# Reading a nanobody interface, one edit at a time

The target is a DUF2132 domain-containing protein; DUF stands for "domain of unknown function". The sequence used here may be just one domain of it.

Target sequence: MPEFRSKDPLHGVTLERILVELVEFYGWEELARRVNVRVFQHDPTVPSGLKFLRKTPWAREKVEQLYRHMLREHPR

The starting binder is a nanobody, a single antibody domain that usually grips its target with three loops: CDR1, CDR2 and CDR3.

Starting design: QVQLVESGGGLVQAGGSLRLSCAASGRTSSLNRMGWFRQAPGKEREFVAAINLNVGITYYADSVKGRFTISRDNAKNTVYLQMNSLKPEDTAVYYCAAQRAGRPGIKSPDDYDYWGQGTQVTVSS

Predicted complex (target, then binder):
């Protein structure tokens, strides 16, 4: 059975890259509103956000979904 | 709601250096990128450089790479453009510009929400 995830646009993209690109596009304020996690609300940094997302599968999934949305709406 | 004030322009000989400053005031927390455009007489306003205020990523026009450096001081709500190895073709009015979050474009004047008054840079041979 072929794995559908092999066509995932996030294949080979690190979580750090995803977060940096989201912050670069949205800024922390709008990113916090869209994902709604406290680590993005209070003195956020890329390292602190990554630490949280690596431990928090539901938040990581939200971040990955938002990244897919951003790529669909603003192709490179 | 956001005001941008440039300073540091002037007359300089070719090969020389200038440092431009742009201080932002007002509702600066909404800003995501700031940068510089320039306009020479008879030409369209063109992109020079930009910096992301949240992650510090920088963008440069090819014509200035290696000679110009953009930087930020978020505590002062100020961005700087260090211009080295200046050439007569760098002569223009330099404008500070700022954009809110969620803008996909970086290098068009239409991508920017707020503008300064401009500061003249003249490079003599």
């Amino acid at each position: 059975m072929p794995e559908f995830r092999s066509k995932d646009p996030l294949h080979g993209v690190t979580l750090e890259r995803i977060l940096v690109e989201l912050v670069e596009f949205y800024g922390w304020e709008e990113l916090a509103r869209r994902v709604n996690v406290r680590v993005f609300q209070h003195d956020p940094t890329v390292p602190s956000g990554l630490k949280f997302l690596r431990k928090t599968p539901w938040a990581r999934e939200k971040v990955e979904q938002l990244y897919r949305h951003m790529l669909r709406e603003h192709p490179r | 709601q956001v005001q941008l004030v440039e300073s540091g322009g002037g007359l300089v000989q070719a090969g020389g250096s200038l440092r431009l400053s742009c201080a932002a005031s007002g509702r600066t927390s909404s800003l995501n990128r700031m940068g510089w455009f320039r306009q020479a007489p008879g030409k369209e306003r063109e992109f020079v450089a930009a910096i992301n205020l949240n992650v510090g990523i920088t963008y440069y026009a090819d014509s200035v790479k290696g000679r110009f450096t953009i930087s930020r001081d978020n505590a002062k709500n100020t961005v700087y453009l260090q211009m080295n190895s200046l050439k007569p073709e760098d002569t223009a009015v330099y404008y500070c510009a700022a954009q809110r979050a969620g803008r996909p474009g970086i290098k068009s004047p239409d991508d920017y929400d707020y503008w300064g008054q401009g500061t003249q840079v003249t490079v003599s041979s």

Residues are numbered sequentially along each chain, not by an antibody scheme. Everything below, structures and binding effects alike, comes from model predictions, and experiments might show something different.

In the starting model, the nanobody sat over a helix and the turn after it, centred on target residues V23 to W28. E24 drew the most attention. From CDR1, N32 hydrogen-bonded to the target backbone at E24 and F25, and R33 formed a salt bridge with E24. From CDR2, N52 and Y59 hydrogen-bonded to E24, V55 rested on V23 and E24, and N54 lay against G27 and W28. From CDR3, A101 touched Y26, G102 paired backbone to backbone with F25, and P104 leaned on F25. This design was the first baseline.

## CDR3 and the polar grip on E24

The first variant was Q99K, early in CDR3. Q99 had no steady contact with the target, so the edit put a positive charge at a position that was not visibly working. Binding was evaluated computationally for Q99K, which was predicted to hurt binding badly. The model could not place the variant with confidence, and the contacts don't explain why. The baseline stayed as it was.

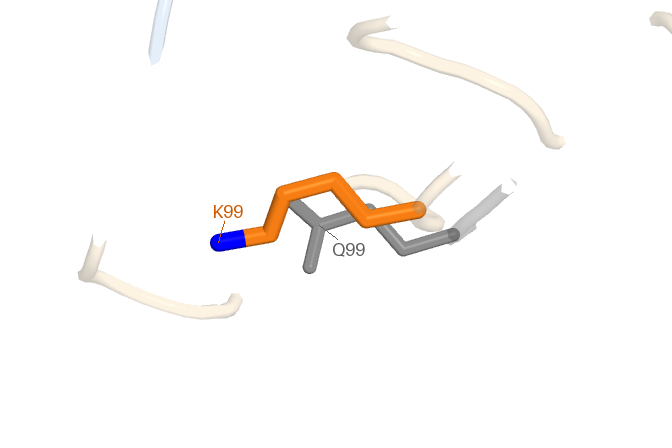
Close-up of Q99K, with the old side chain in gray and the new one in orange; no target residue, which would be blue, is close enough to be drawn. The close-ups each come from a single predicted structure, whose polar contacts are dashed; only those that persist from model to model count as bonds in the text.

N32V/P104S paired a CDR1 edit with a CDR3 edit. The side chain of N32 hydrogen-bonded to the target backbone at E24 and F25, while P104 sat against F25. On this prediction, N32V/P104S would make binding much weaker, and no reliable placement emerged. Valine's side chain cannot hydrogen-bond, which may have cost the grip on the backbone, but the two edits came together and their effects can't be separated. The baseline was unchanged.

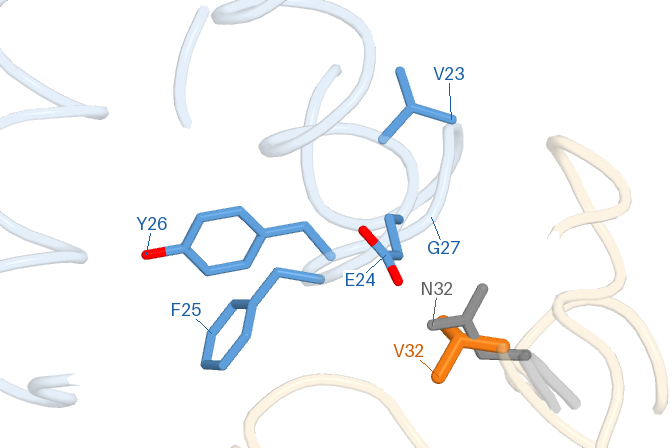
Close-up of N32V near target residues V23, E24, F25, Y26 and G27.

R33L/N54M changed CDR1 and CDR2 together. R33 held E24 through a salt bridge, and N54 lay against G27 and W28. Judged by the model, the R33L/N54M variant may well bind the target far less tightly than the baseline. Its pose was too uncertain to read new contacts from. Leucine has no charge to offer E24, a likely part of the problem, though this variant can't say what N54M contributed. The baseline held.

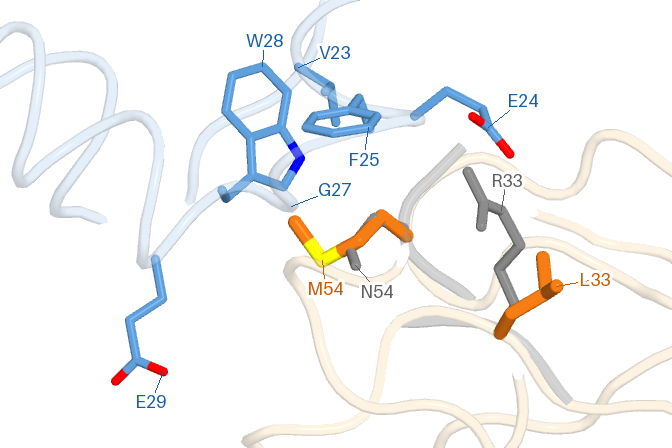
Close-up of R33L and N54M, laid onto the earlier design's pose, near target residues V23, E24, F25, G27, W28 and E29.

G102D gave a side chain to a CDR3 glycine. G102 made its contact through its backbone, pairing with the backbone of F25. The predicted binding outlook for G102D was likely negative, by a wide margin, and the model lost confidence in how the binder sat. Aspartate is larger than glycine and negatively charged, and this stretch of the target already carries E29 and E30, so crowding or repulsion may be to blame. The starting design remained the baseline.

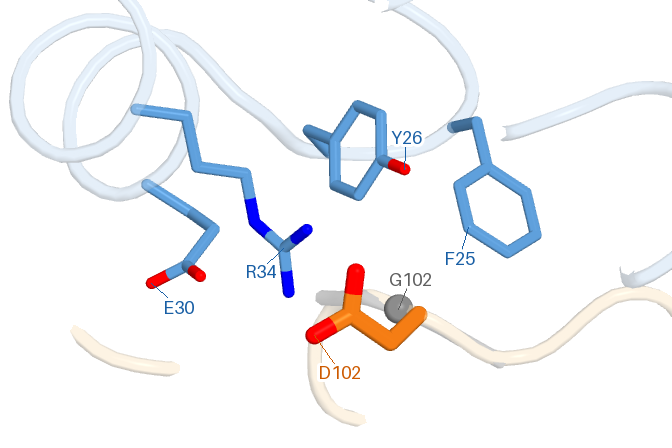
Close-up of G102D near target residues F25, Y26, E30 and R34.

## Around W28, H74 and F25

N54H/P104D joined a CDR2 edit to a CDR3 edit. N54 sat against G27 and W28, and P104 against F25. Binding was evaluated in the model for N54H/P104D, which was predicted to help binding. H54 kept the contacts with G27 and W28 and added V23, while D104 left F25 for H74, with a hydrogen bond and close packing. Histidine's aromatic ring suits a neighbour like W28, and an acidic group can pair well with a histidine. Which edit mattered more is unknown. Both were carried forward into the new baseline.

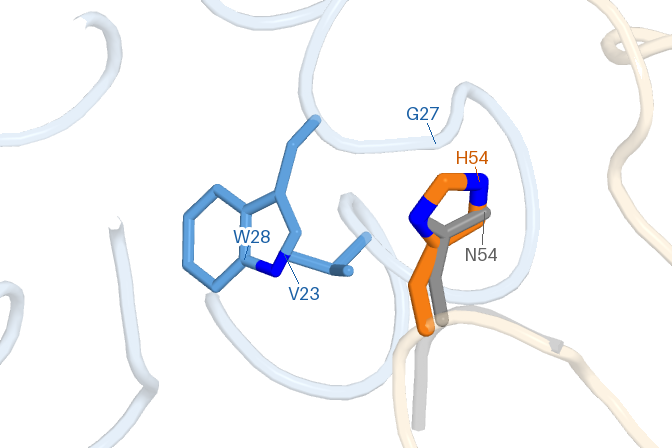
Close-up of N54H near target residues V23, G27 and W28.

G102A placed the smallest possible side chain, a methyl group, on the CDR3 residue whose backbone paired with F25. On this prediction, G102A would make binding stronger. A102 kept the backbone hydrogen bond and also touched F25 and Y26. The likely gain is a little nonpolar contact with two aromatic residues, at almost no cost in space. G102A joined N54H and P104D in the baseline.

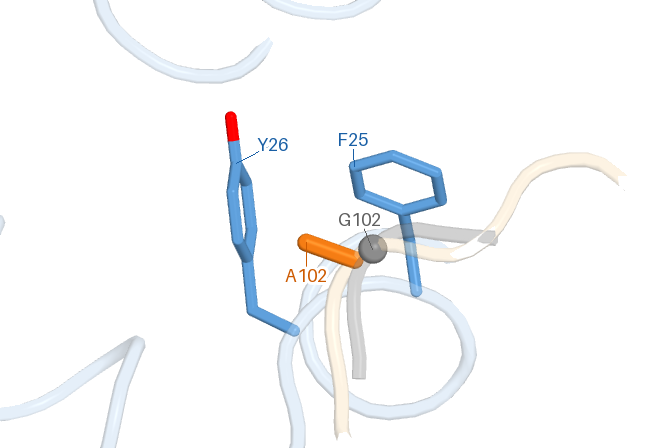
Close-up of G102A near target residues F25 and Y26.

## The E24 cluster in CDR1 and CDR2

R33S swapped the CDR1 arginine, which formed a salt bridge with E24, for a short, uncharged residue. By the model's reckoning, the R33S variant may well bind the target far less tightly than the baseline. No dependable pose came out. Serine is polar but can't supply the positive charge that E24 had been paired with, which is the simplest explanation. The baseline kept its arginine.

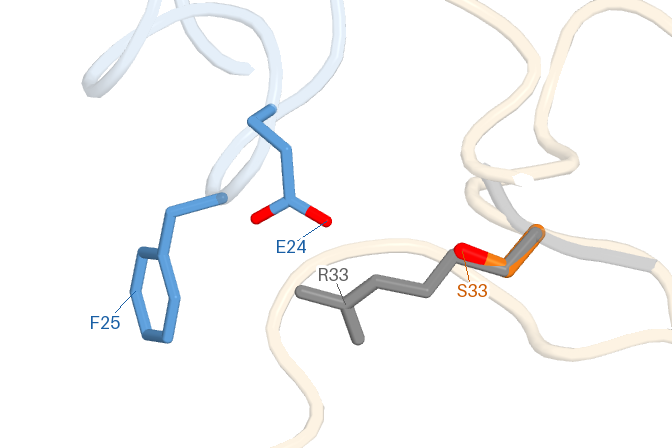
Close-up of R33S, laid onto the earlier design's pose, near target residues E24 and F25.

N52H changed a CDR2 asparagine that lay against E24 and hydrogen-bonded to both its backbone and its side chain. The predicted binding outlook for N52H was likely negative, and strongly so, with the binder's position left unsettled. Histidine can also hydrogen-bond, but it is bulkier and shaped differently, so it may not fit where asparagine did. N52 stayed.

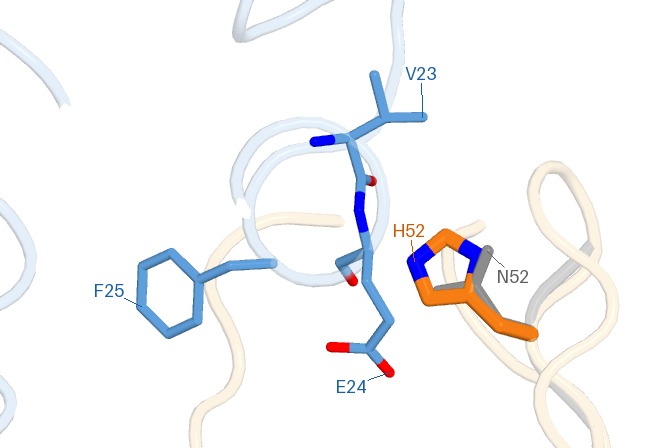
Close-up of N52H, laid onto the earlier design's pose, near target residues V23, E24 and F25.

V55Q put a polar side chain in place of a greasy one in CDR2, where V55 rested on V23 and E24. Binding was evaluated computationally for V55Q, which was predicted to hurt binding severely. The model found no placement it could trust. Glutamine is longer and polar, a poor match for a valine neighbour, which may be why. The baseline was not changed.

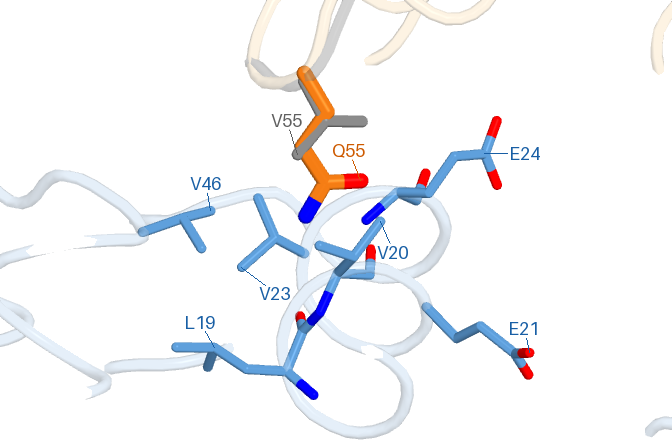
Close-up of V55Q, laid onto the earlier design's pose, near target residues L19, V20, E21, V23, E24 and V46.

Y59N shortened a CDR2 tyrosine that hydrogen-bonded to E24. On this prediction, Y59N would make binding weaker, a plain loss rather than a collapse. N59 made no lasting contact with the target, and N52 lost its hydrogen bond to the E24 side chain as well. Asparagine is polar but much shorter than tyrosine, so it probably couldn't reach. Y59 was kept.

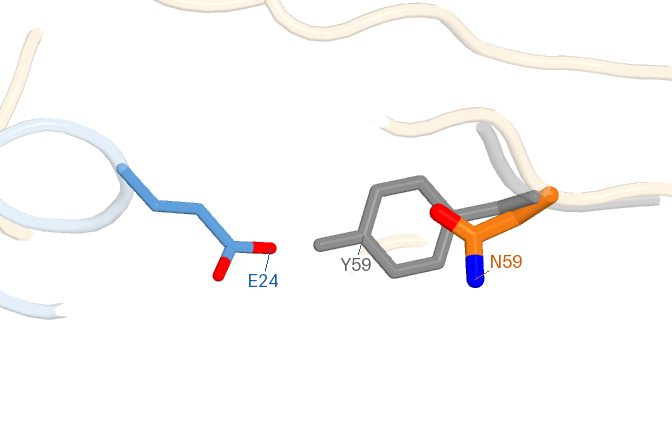
Close-up of Y59N near target residue E24.

## CDR3 along H74, F25 and Y26

D104L replaced the CDR3 aspartate that hydrogen-bonded to H74 and lay against it. In the model's view, the D104L variant may well bind the target less tightly than the baseline. L104 still touched H74 and picked up F25, so nonpolar contact was not lacking. What it could not do was hydrogen-bond to H74, the likeliest reason for the drop. D104 stayed in the baseline.

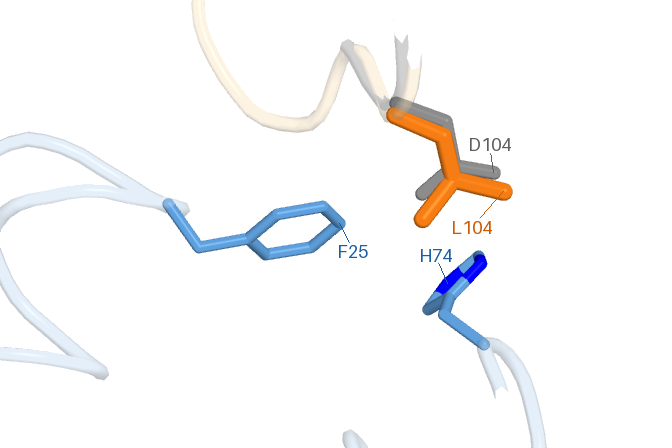
Close-up of D104L near target residues F25 and H74.

A101G trimmed a CDR3 alanine, which touched Y26, down to a bare glycine. The predicted binding outlook for A101G was likely positive. G101 made only faint contact with F25 and Y26, and N52 lost its hydrogen bond to the E24 side chain, but N32 gained contact with G27. On contacts alone the gain is hard to account for; perhaps the smaller residue let its neighbours settle better. A101G was added to the baseline.

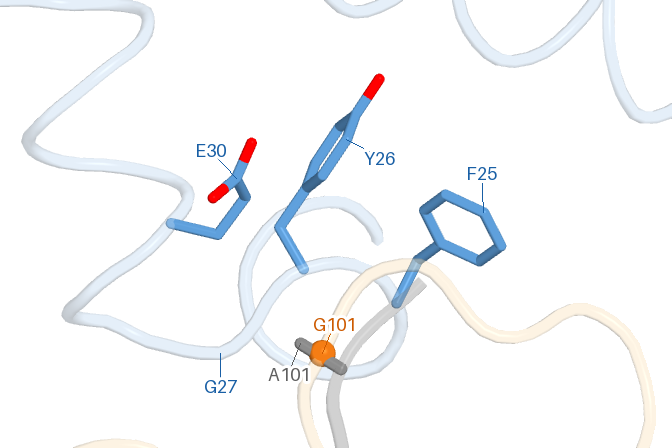
Close-up of A101G near target residues F25, Y26, G27 and E30.

R33Y put a large aromatic residue at the CDR1 position that, in this baseline, both formed a salt bridge with E24 and hydrogen-bonded to its backbone. Binding was evaluated in the model for R33Y, which was predicted to hurt binding badly, with no trustworthy pose. Tyrosine has size and can hydrogen-bond, but like serine it lacks the positive charge, and that is the likely fault. R33 remained.

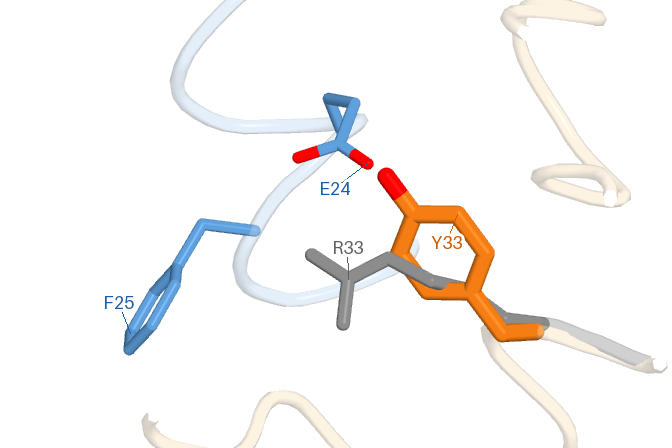
Close-up of R33Y, laid onto the earlier design's pose, near target residues E24 and F25.

R33K/G101F made two changes at once. R33 held E24 by salt bridge and hydrogen bond, and G101 only grazed F25 and Y26. On this prediction, R33K/G101F would make binding much weaker, and the model could not settle the complex. Lysine keeps the positive charge, so charge loss can't be the reason here. The bulk of phenylalanine may be, but the pair leaves open whether lysine could do arginine's job. Neither edit was kept.

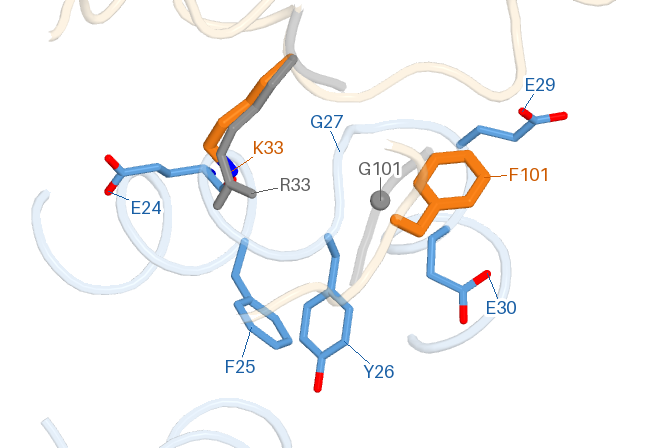
Close-up of R33K and G101F near target residues E24, F25, Y26, G27, E29 and E30.

## The E29 edge and the W28 surface

S29R worked at the rim of CDR1, where S29 hydrogen-bonded to E29 and its neighbour R27 formed a salt bridge with the same residue. By this estimate, the S29R variant may well bind the target about as tightly as the baseline. R29 made only slight contact with E29, and R27 lost its salt bridge. Two positive charges so close together may compete for one acidic partner, leaving no net gain. The baseline kept S29.

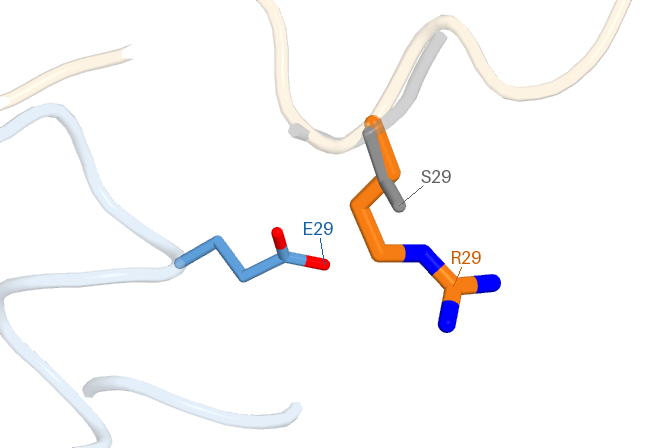
Close-up of S29R near target residue E29.

H54W enlarged the CDR2 aromatic residue that lay against V23, G27 and W28. The predicted binding outlook for H54W was likely negative, by a large margin. W54 held no steady contact of its own, and others went with it: the S29 hydrogen bond to E29, the N32 hydrogen bond to the F25 backbone, and A102's contact with F25. Tryptophan is probably too big here, pushing the binder out of place. H54 stayed.

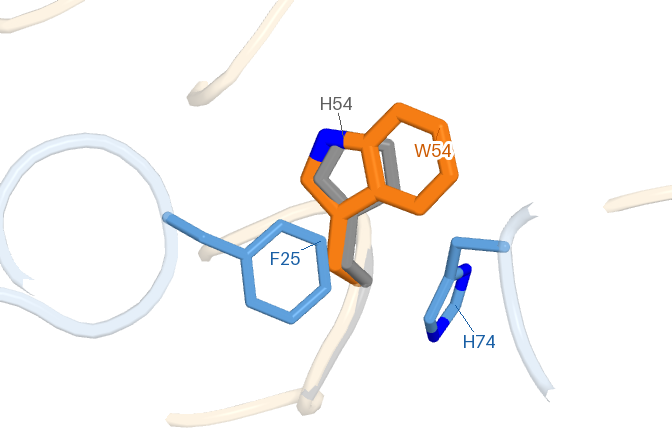
Close-up of H54W, with the old binder laid onto the new pose, near target residues F25 and H74.

## The F25 pairing and the valine patch

A102Y put a large ring on the CDR3 residue that paired with the F25 backbone and touched F25 and Y26. Binding was evaluated computationally for A102Y, which was predicted to hurt binding greatly, and no firm placement was found. Tyrosine is aromatic, like its two neighbours on the target, but that did not rescue it; its bulk is the likely trouble. A102 was kept.

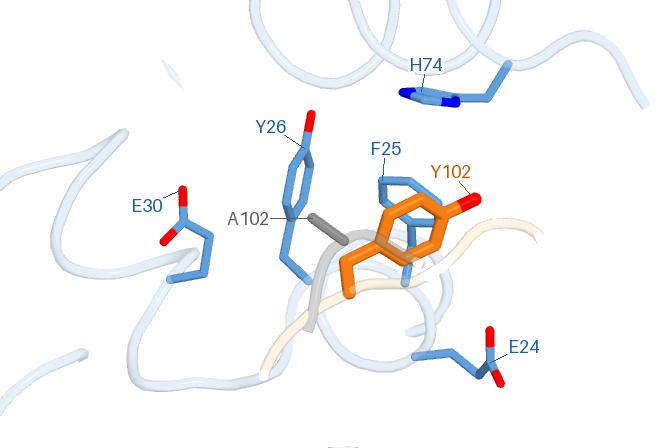
Close-up of A102Y, laid onto the earlier design's pose, near target residues E24, F25, Y26, E30 and H74.

V55N/A102I altered CDR2 and CDR3 together. V55 rested on V20, V23 and E24, while A102 held the F25 backbone and touched F25 and Y26. On this prediction, V55N/A102I would make binding much weaker, again without a reliable pose. Polar asparagine is a doubtful match for the valines, and isoleucine is much bulkier than alanine, but the pair can't show which did the harm. The baseline stood.

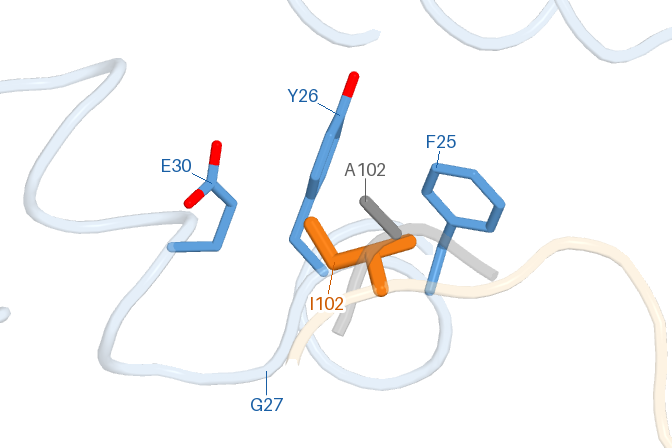
Close-up of A102I, laid onto the earlier design's pose, near target residues F25, Y26, G27 and E30.

## The finished design

The best design overall was therefore the baseline set by A101G. It carries four edits to the start: N54H, A101G, G102A and P104D. Its predicted binding is far stronger than the starting design's, and the model is confident of its pose.

Final design: QVQLVESGGGLVQAGGSLRLSCAASGRTSSLNRMGWFRQAPGKEREFVAAINLHVGITYYADSVKGRFTISRDNAKNTVYLQMNSLKPEDTAVYYCAAQRGARDGIKSPDDYDYWGQGTQVTVSS

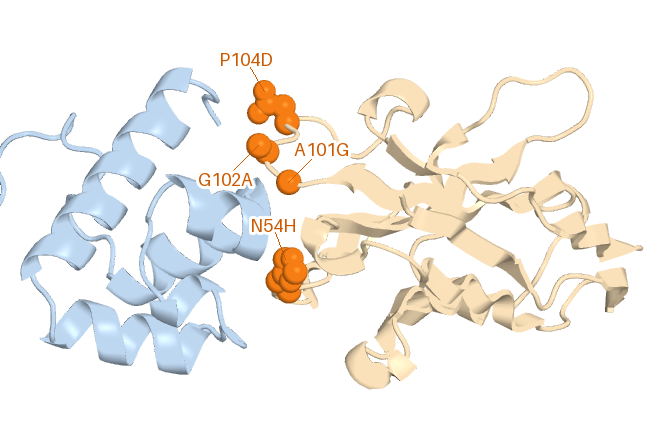
The whole final complex, with the target in pale blue, the binder in pale orange and the side chains that differ from the start as orange spheres.

## What this target wants from a binder

The predictions favor a binder built around E24. R33 is the clearest case: serine and tyrosine both failed there alone, so a positive charge seems to be needed, while lysine remains untested on its own. N52 and Y59 support the same spot and are best left as they are, with histidine a poor stand-in for the first and asparagine too short for the second. N32 probably belongs with them, though its only edit came paired with another.

Beside E24, position 55 favors a compact nonpolar side chain against V20 and V23. Position 54 appears to suit a mid-sized aromatic such as histidine facing W28, but not tryptophan; histidine's own benefit was never separated from that of P104D.

In CDR3, small is better. Position 102 favors alanine, which adds a touch of contact with F25 and Y26, whereas aspartate and tyrosine were both strongly disfavored. Position 101 favors glycine over alanine, for reasons the contacts leave unclear. Position 104 favors aspartate over leucine, most likely for its hydrogen bond to H74.

The things to avoid, on these predictions, are losing the charge at 33, putting polar groups against the valines, and crowding F25 and Y26. Two cautions remain: an extra arginine near E29 brought nothing, and Q99, which touches nothing steadily, still did not tolerate lysine.